Editing a nanobody against a GrlR family regulatory protein

The target is a GrlR family regulatory protein from Alcaligenes, possibly a single domain of it: MLDGFWTVSFSATTDMGAGVIAIQGGKATGGDSSFTYIGTITEDESGNFAGELKVDRHNNLLPAVIPGMDNYTLAISGRVSGASFEATGRVKGNESIQMTIKGKKVA

The starting nanobody, numbered sequentially along its chain, is: QVQLVESGGGSVQAGGSLRLSCAASGRIDSNYFIAWFRQAPGKERENVAVIIWSGGFTYYAESVKGRFTISRDNAKNTVYLQMNSLKPEDTAVYYCAAIPLRSRRTEEKLFKIYWGQGTQVTVSS

The predicted pose of the binder on its target:
Amino acid sequence: MLDGFWTVSFSATTDMGAGVIAIQGGKATGGDSSFTYIGTITEDESGNFAGELKVDRHNNLLPAVIPGMDNYTLAISGRVSGASFEATGRVKGNESIQMTIKGKKVA
Amino acid sequence: QVQLVESGGGSVQAGGSLRLSCAASGRIDSNYFIAWFRQAPGKERENVAVIIWSGGFTYYAESVKGRFTISRDNAKNTVYLQMNSLKPEDTAVYYCAAIPLRSRRTEEKLFKIYWGQGTQVTVSS
């Protein structure tokens, strides 16, 4: 079940990051020390999920995981199993830019 | 390494207020989220509120929005949870957690979560 509070790690070609995300009732809200993640995610009966996250910078403490991109929308698809999930995020408008996202449920 | 000590719990009547404190030992840098969780008897632990140490991000669970406020005091190395308009449903053990946000060295350090011992909050009708 995707509802819960998660630590997440995400990686692109040359860099990686981590953050937290809270998911409740299809709403996702999270962030890291420099970016917020806000969006919607829909889970089916089999634990597959898809959605969109808007990623926006909120300060200049950390470089972007995707160089030069401070504001973008990720199309998310993935699968949750127990207290873990794996997902792929693709940048809308430039889908050759992808990241792998892994989550561990805290609560 | 971080050690966390919660305080400020207790009993209060519905409608009342309490302020919880989470004092951290050692240095907490801008790469940490500090979060409050709670667990009522027979229920799963749930996130209540989150703040990043740098101050740029906060989050509140829907059940506490408008009633609870998370804040920090850098000089005291302490995070607070101000709980107003308390309800019997807020009765739980409240835990503080320190969650590292980012490391470019190893993934295991990104997910090592430091927990406090918990403090009981009881709200009577």

All structures and effects described here come from computation, not from experiment.

The first variant is G56Y+F57L+L101F+F111Y. In the binder's CDR2, G56 grazes target H58 and F57 lies against target G30 and G31; in CDR3, L101 touches target D32 and S33, and F111 covers target T7, V8 and S9. The variant ranks far lower than the start. The model cannot place it reliably, and no single edit can be blamed.

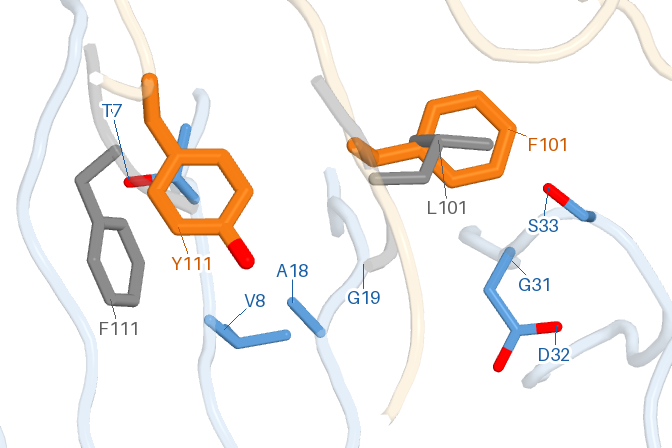
L101F and F111Y near target T7, V8, A18, D32 and S33, with old side chains gray, new ones orange and target residues blue. In every panel, a dashed line is a polar contact in that particular model; only those that persist from model to model count as bonds in the text.

F57S alone replaces the ring over target G30 and G31 with a small polar group. Predicted affinity is much lower, and no dependable pose emerges. Glycines leave a strand's backbone exposed, offering a flat surface that a ring can probably cover far better than serine.

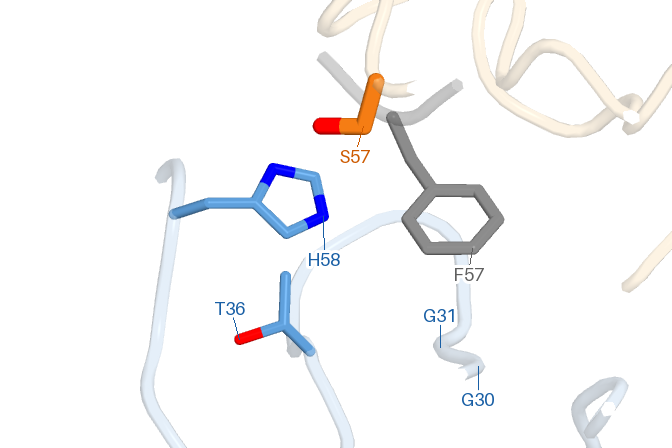
F57S beside target G30, G31, T36 and H58.

F57N puts an amide over the same target glycines. This variant is much less likely to bind, by the model, and its placement is also uncertain. Taken with serine, it suggests that the site needs a broad nonpolar face.

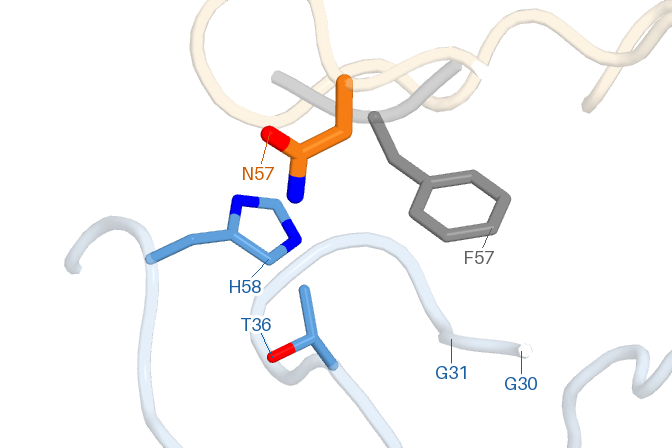
F57N, laid onto the earlier design's pose, beside target G30, G31, T36 and H58.

S30D changes a CDR1 serine that brushes target S33 and L61. The edit is expected to reduce affinity. D30 forms a backbone hydrogen bond to target S33, and binder F57 reaches target T36, so the contacts do not explain the decline. An added negative charge in the vicinity of target D32 is one possible cost.

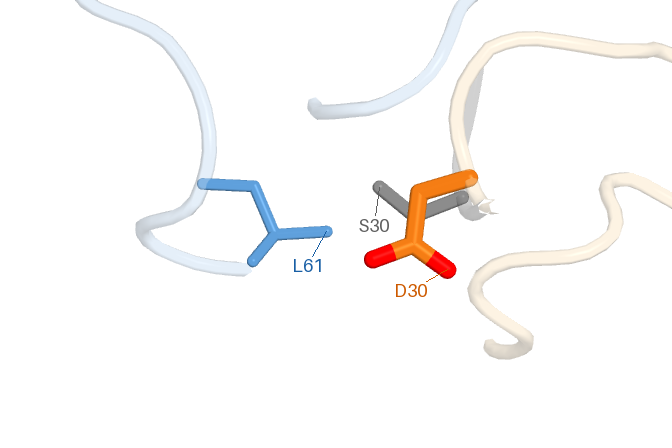
S30D near target L61.

L101Y enlarges the CDR3 leucine that rests on target D32 and S33. It is expected to hurt greatly. With no trustworthy pose, the cause is uncertain, but the space may be too tight for a ring.

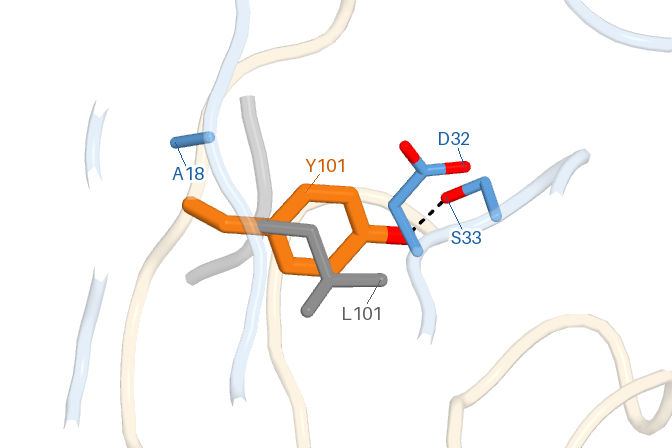
L101Y near target A18, D32 and S33.

Next comes S30Y+F33Y+I99Y+F111T. Binder S30 lightly touches target S33 and L61, while F33 in CDR1 meets target V20, G31 and D32. In CDR3, I99 contacts target F5, and F111 spans target T7 to S9. Predicted affinity falls sharply, and the model finds no convincing arrangement. The tyrosines may crowd the interface, though their effects cannot be separated from that of F111T.

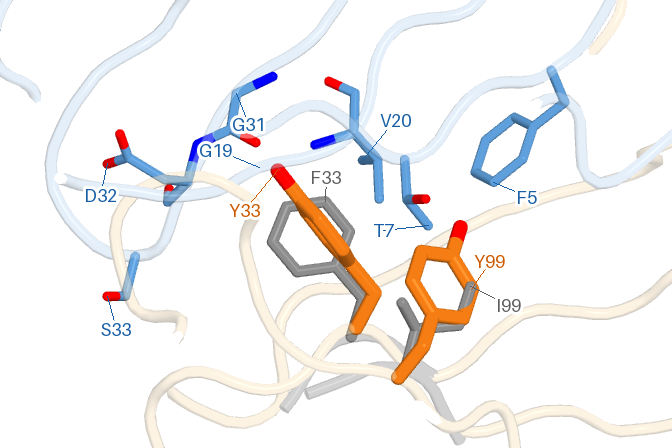
F33Y and I99Y, laid onto the earlier design's pose, near target F5, V20, G31 and D32.

In I52L+F57V+R104I+F111Q, the CDR2 residues being replaced touch target S33 (I52) and the glycine pair (F57). In CDR3, R104 forms a salt bridge with target D15, and F111 lies along target T7 to S9. The variant ranks far lower. L52 has no stable contact, V57 touches target T36, I104 meets target M16, and Q111 hydrogen-bonds to the backbone of target V8. These contacts presumably fail to make up for the lost salt bridge and glycine cover.

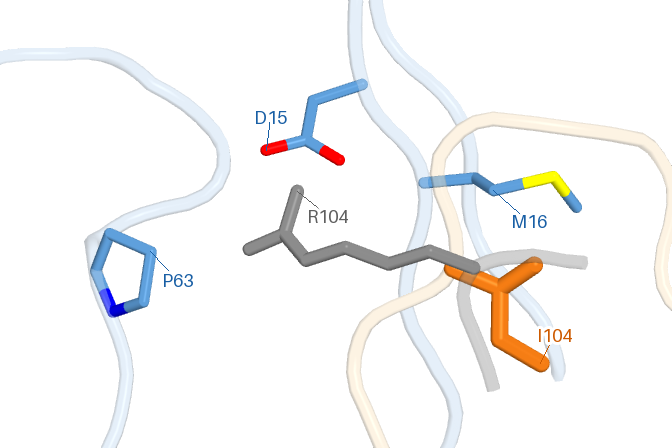
R104I near target D15, M16 and P63.

N31S shortens a CDR1 residue in marginal contact with target S33 and L62. Predicted affinity is essentially unchanged. Serine still skims target S33, suggesting that this peripheral position contributes little. The starting sequence remains the best design so far.

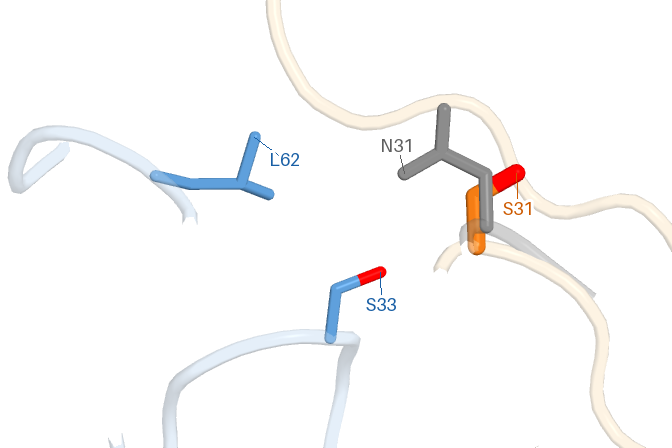
N31S near target S33 and L62.

I52A trims the CDR2 isoleucine that presses against target S33. The edit is expected to enhance affinity and is carried forward. Alanine makes no lasting contact itself, but binder S54 gains a hydrogen bond to the backbone of target S33, while binder F111 loses target S9. Removing bulk may let CDR2 settle closer to the target loop.

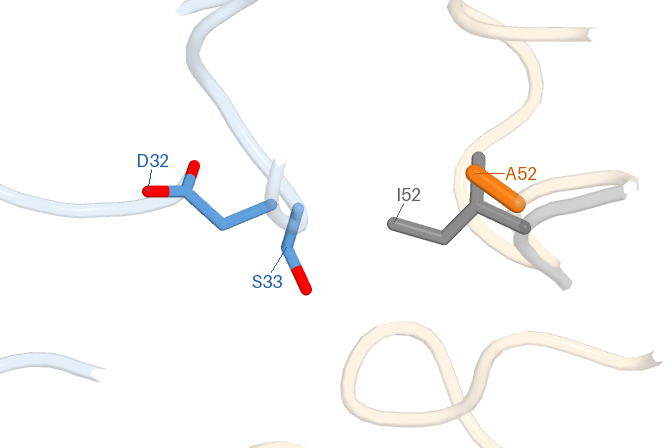
I52A near target D32 and S33.

G56D adds a side chain to the CDR2 glycine at the edge of target H58. It ranks lower than the I52A design. D56 hydrogen-bonds to target N59 and binder F111 regains target S9, but the bond from binder S54 to target S33 disappears. Aspartate may disturb a loop shape that glycine allows.

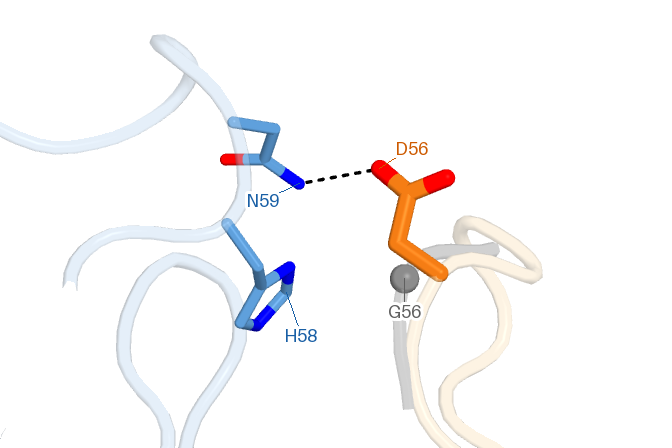
G56D beside target H58 and N59.

L101V shortens the CDR3 leucine, which in the best design so far contacts target A18 and G19. Predicted affinity is higher, and the edit joins I52A. V101 touches target G19, D32 and S33. Binder S54 now bonds to target N59, F57 reaches target T29, and R102 reaches target L62, although binder S30 and S54 lose their hydrogen bonds to target S33. Given the tyrosine result, a compact side chain seems to fit this space best.

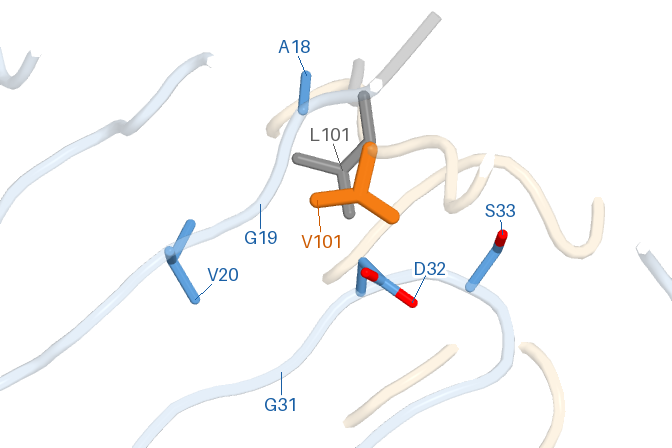
L101V among target A18, G19, V20, G31, D32 and S33.

L110F changes a CDR3 leucine with no consistent target contact. The ranking hardly moves, and the edit is not kept. The phenylalanine also fails to engage, so in this loop its extra surface apparently goes unused.

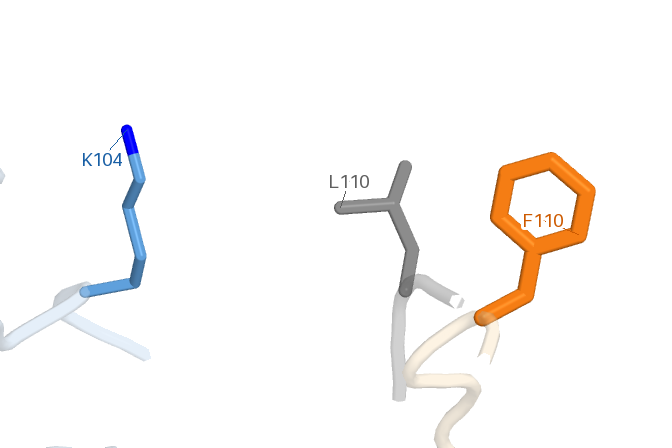
L110F near target K104.

S30A+V50A+S54H+R102L touches all three CDRs. Binder S30 grazes target S33 and L61, V50 contacts target F5, and S54 hydrogen-bonds to target N59. Binder R102 lies against target L62 and shares a backbone hydrogen bond with target A18. The combination is less likely to bind, by the model. A30 bonds through its backbone to target S33, A50 still meets target F5, H54 touches target L61, and binder E62 reaches target Q24. L102 keeps the backbone bond but loses target L62. That loss, the missing N59 bond or thinner coverage of F5 could each contribute.

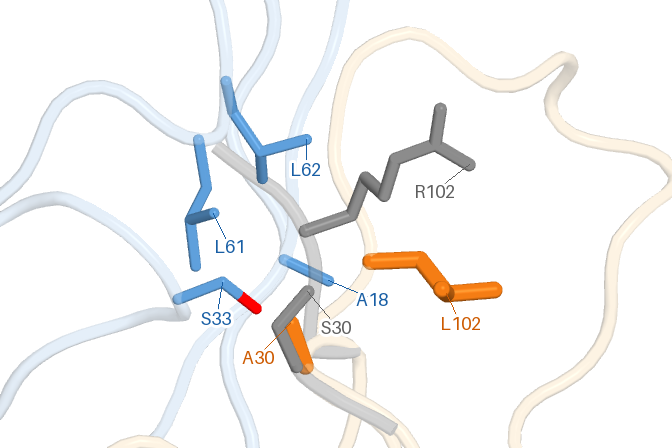
R102L and S30A near target A18, S33, L61 and L62.

Y59S removes the CDR2 ring that rests on target A22 and T29. This is expected to hurt. Serine only just reaches target T29, and binder R102 loses target L62, though R105 gains target M16. The short side chain probably leaves this patch of strand uncovered.

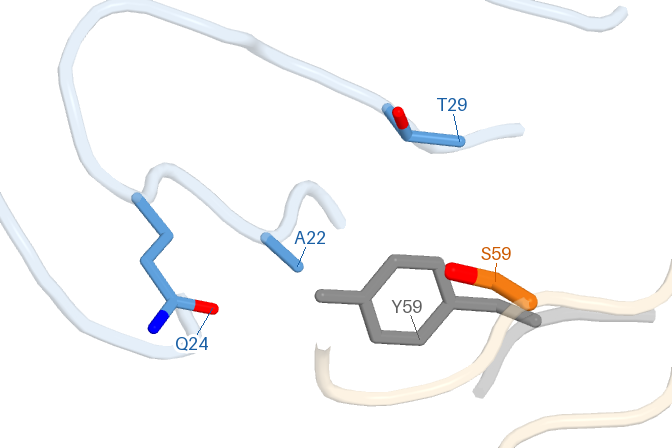
Y59S beside target A22, Q24 and T29.

The next variant is F33V+R102G+L110F+F111P. Binder F33 contacts target V20, G31 and D32, and R102 has its backbone bond to target A18 and its contact with L62. Binder L110 remains unengaged, while F111 now touches target A18. The variant ranks higher and becomes the best design so far, with all four edits retained.

V33 keeps only target V20, and G102 lightly touches target S33 and L62. F110, however, now spreads across target T7, V8, S9, K102, G103 and K104, with P111 against target T7 and A18. Elsewhere, binder S30 and Y59 gain hydrogen bonds to target S33 and Q24, and F57 trades target T29 for G31; binder S54 loses target N59, and V101 loses target S33. Since L110F alone made no difference, its new role appears to depend on the accompanying edits. Glycine and proline may reshape CDR3 to bring the ring onto the strands, but no one edit can take the credit.

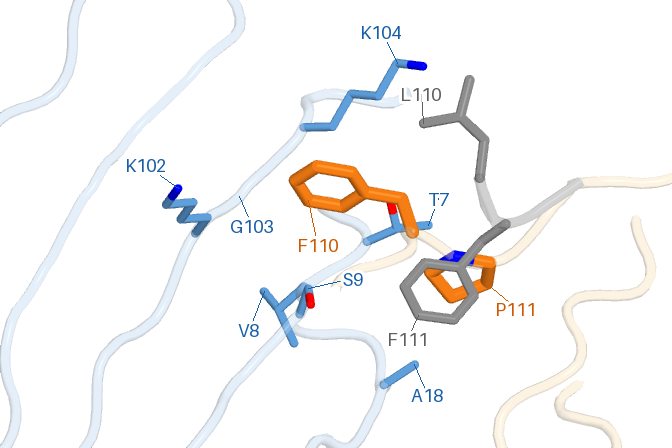
L110F and F111P, with the old binder laid onto the new pose, near target T7 to S9, A18 and K102 to K104.

E107S removes a CDR3 charge in faint contact with target M16. Predicted affinity stays about the same, and the edit is not adopted. Serine makes the same glancing contact, so the charge seems unimportant here.

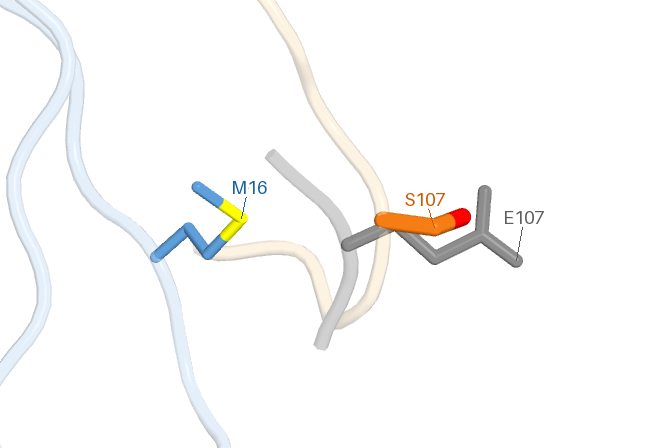
E107S near target M16.

Y59R replaces the tyrosine that contacts target A22 and T29 and now hydrogen-bonds to target Q24. The two designs rank about equally, and tyrosine stays. Arginine loses target T29 but preserves the A22 contact and the Q24 bond. Set beside serine, this suggests that reach and a polar tip matter more than aromaticity.

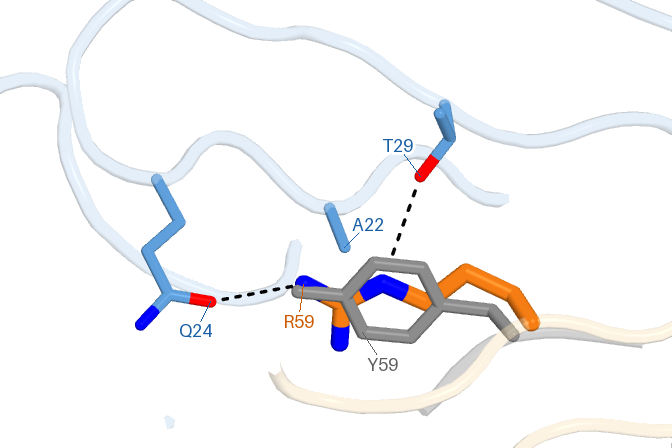
Y59R beside target A22, Q24 and T29.

R104W replaces a CDR3 arginine that now forms a salt bridge with target D32, lies along target L62, P63 and V65, and hydrogen-bonds to the P63 backbone. The edit is expected to reduce affinity. Tryptophan instead touches target G17 and shares a backbone hydrogen bond with target M16. Binder S54 and G102 gain contacts, but R45 loses target A107, and Y59 and E62 lose their bonds to target Q24. A neutral ring probably cannot replace arginine's combination of charge and reach.

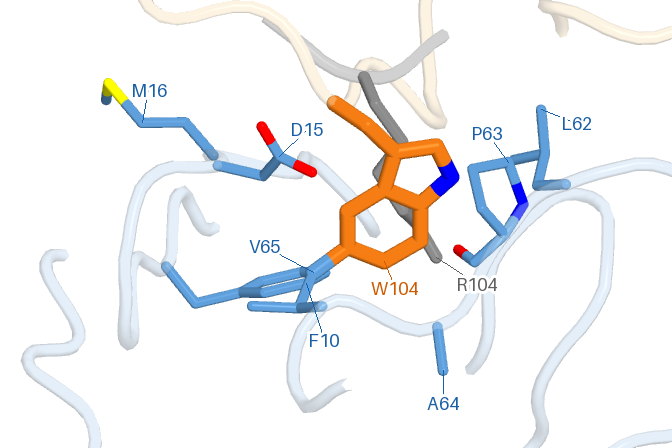
R104W among target D15, M16, L62, P63 and V65.

The best design overall carries F33V+I52A+L101V+R102G+L110F+F111P. It ranks far higher than the start, and its interface is predicted with confidence. Its sequence is: QVQLVESGGGSVQAGGSLRLSCAASGRIDSNYVIAWFRQAPGKERENVAVIAWSGGFTYYAESVKGRFTISRDNAKNTVYLQMNSLKPEDTAVYYCAAIPVGSRRTEEKFPKIYWGQGTQVTVSS

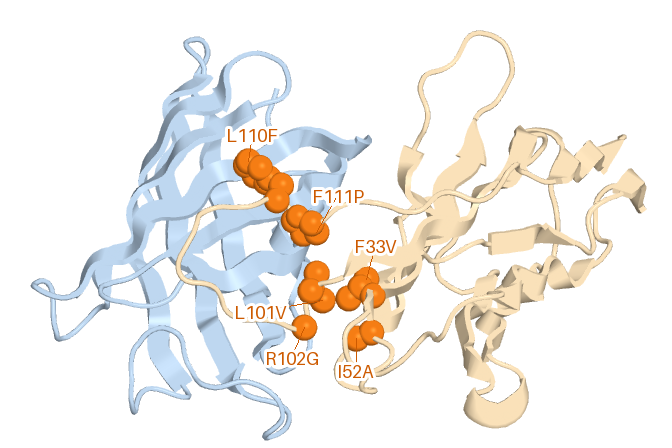
The final complex, with the target pale blue, the binder pale orange and side chains that differ from the start as orange spheres.

The predictions favor nonpolar coverage of this target's strands. Binder F57 supplies a ring over target G30 and G31, and F110, in the context of V33, G102 and P111, covers the strands around target T7 and G103. Binder F37, N47, V50 and I99 surround target F5, while F37, I113 and W115 meet target V106, although none of these positions was tested alone. Position 59 of the binder favors a long side chain with a polar tip, tyrosine or arginine, to reach target A22 and Q24.

Near the target's D32 and S33 loop, the predictions favor compact residues, alanine at binder position 52 and valine at 101, together with an arginine at 104 that pairs with target D32. They disfavor small polar replacements for binder F57, serine at 59, tyrosine at 101, tryptophan at 104, and aspartate at 30 or 56, even where the change brings a new hydrogen bond.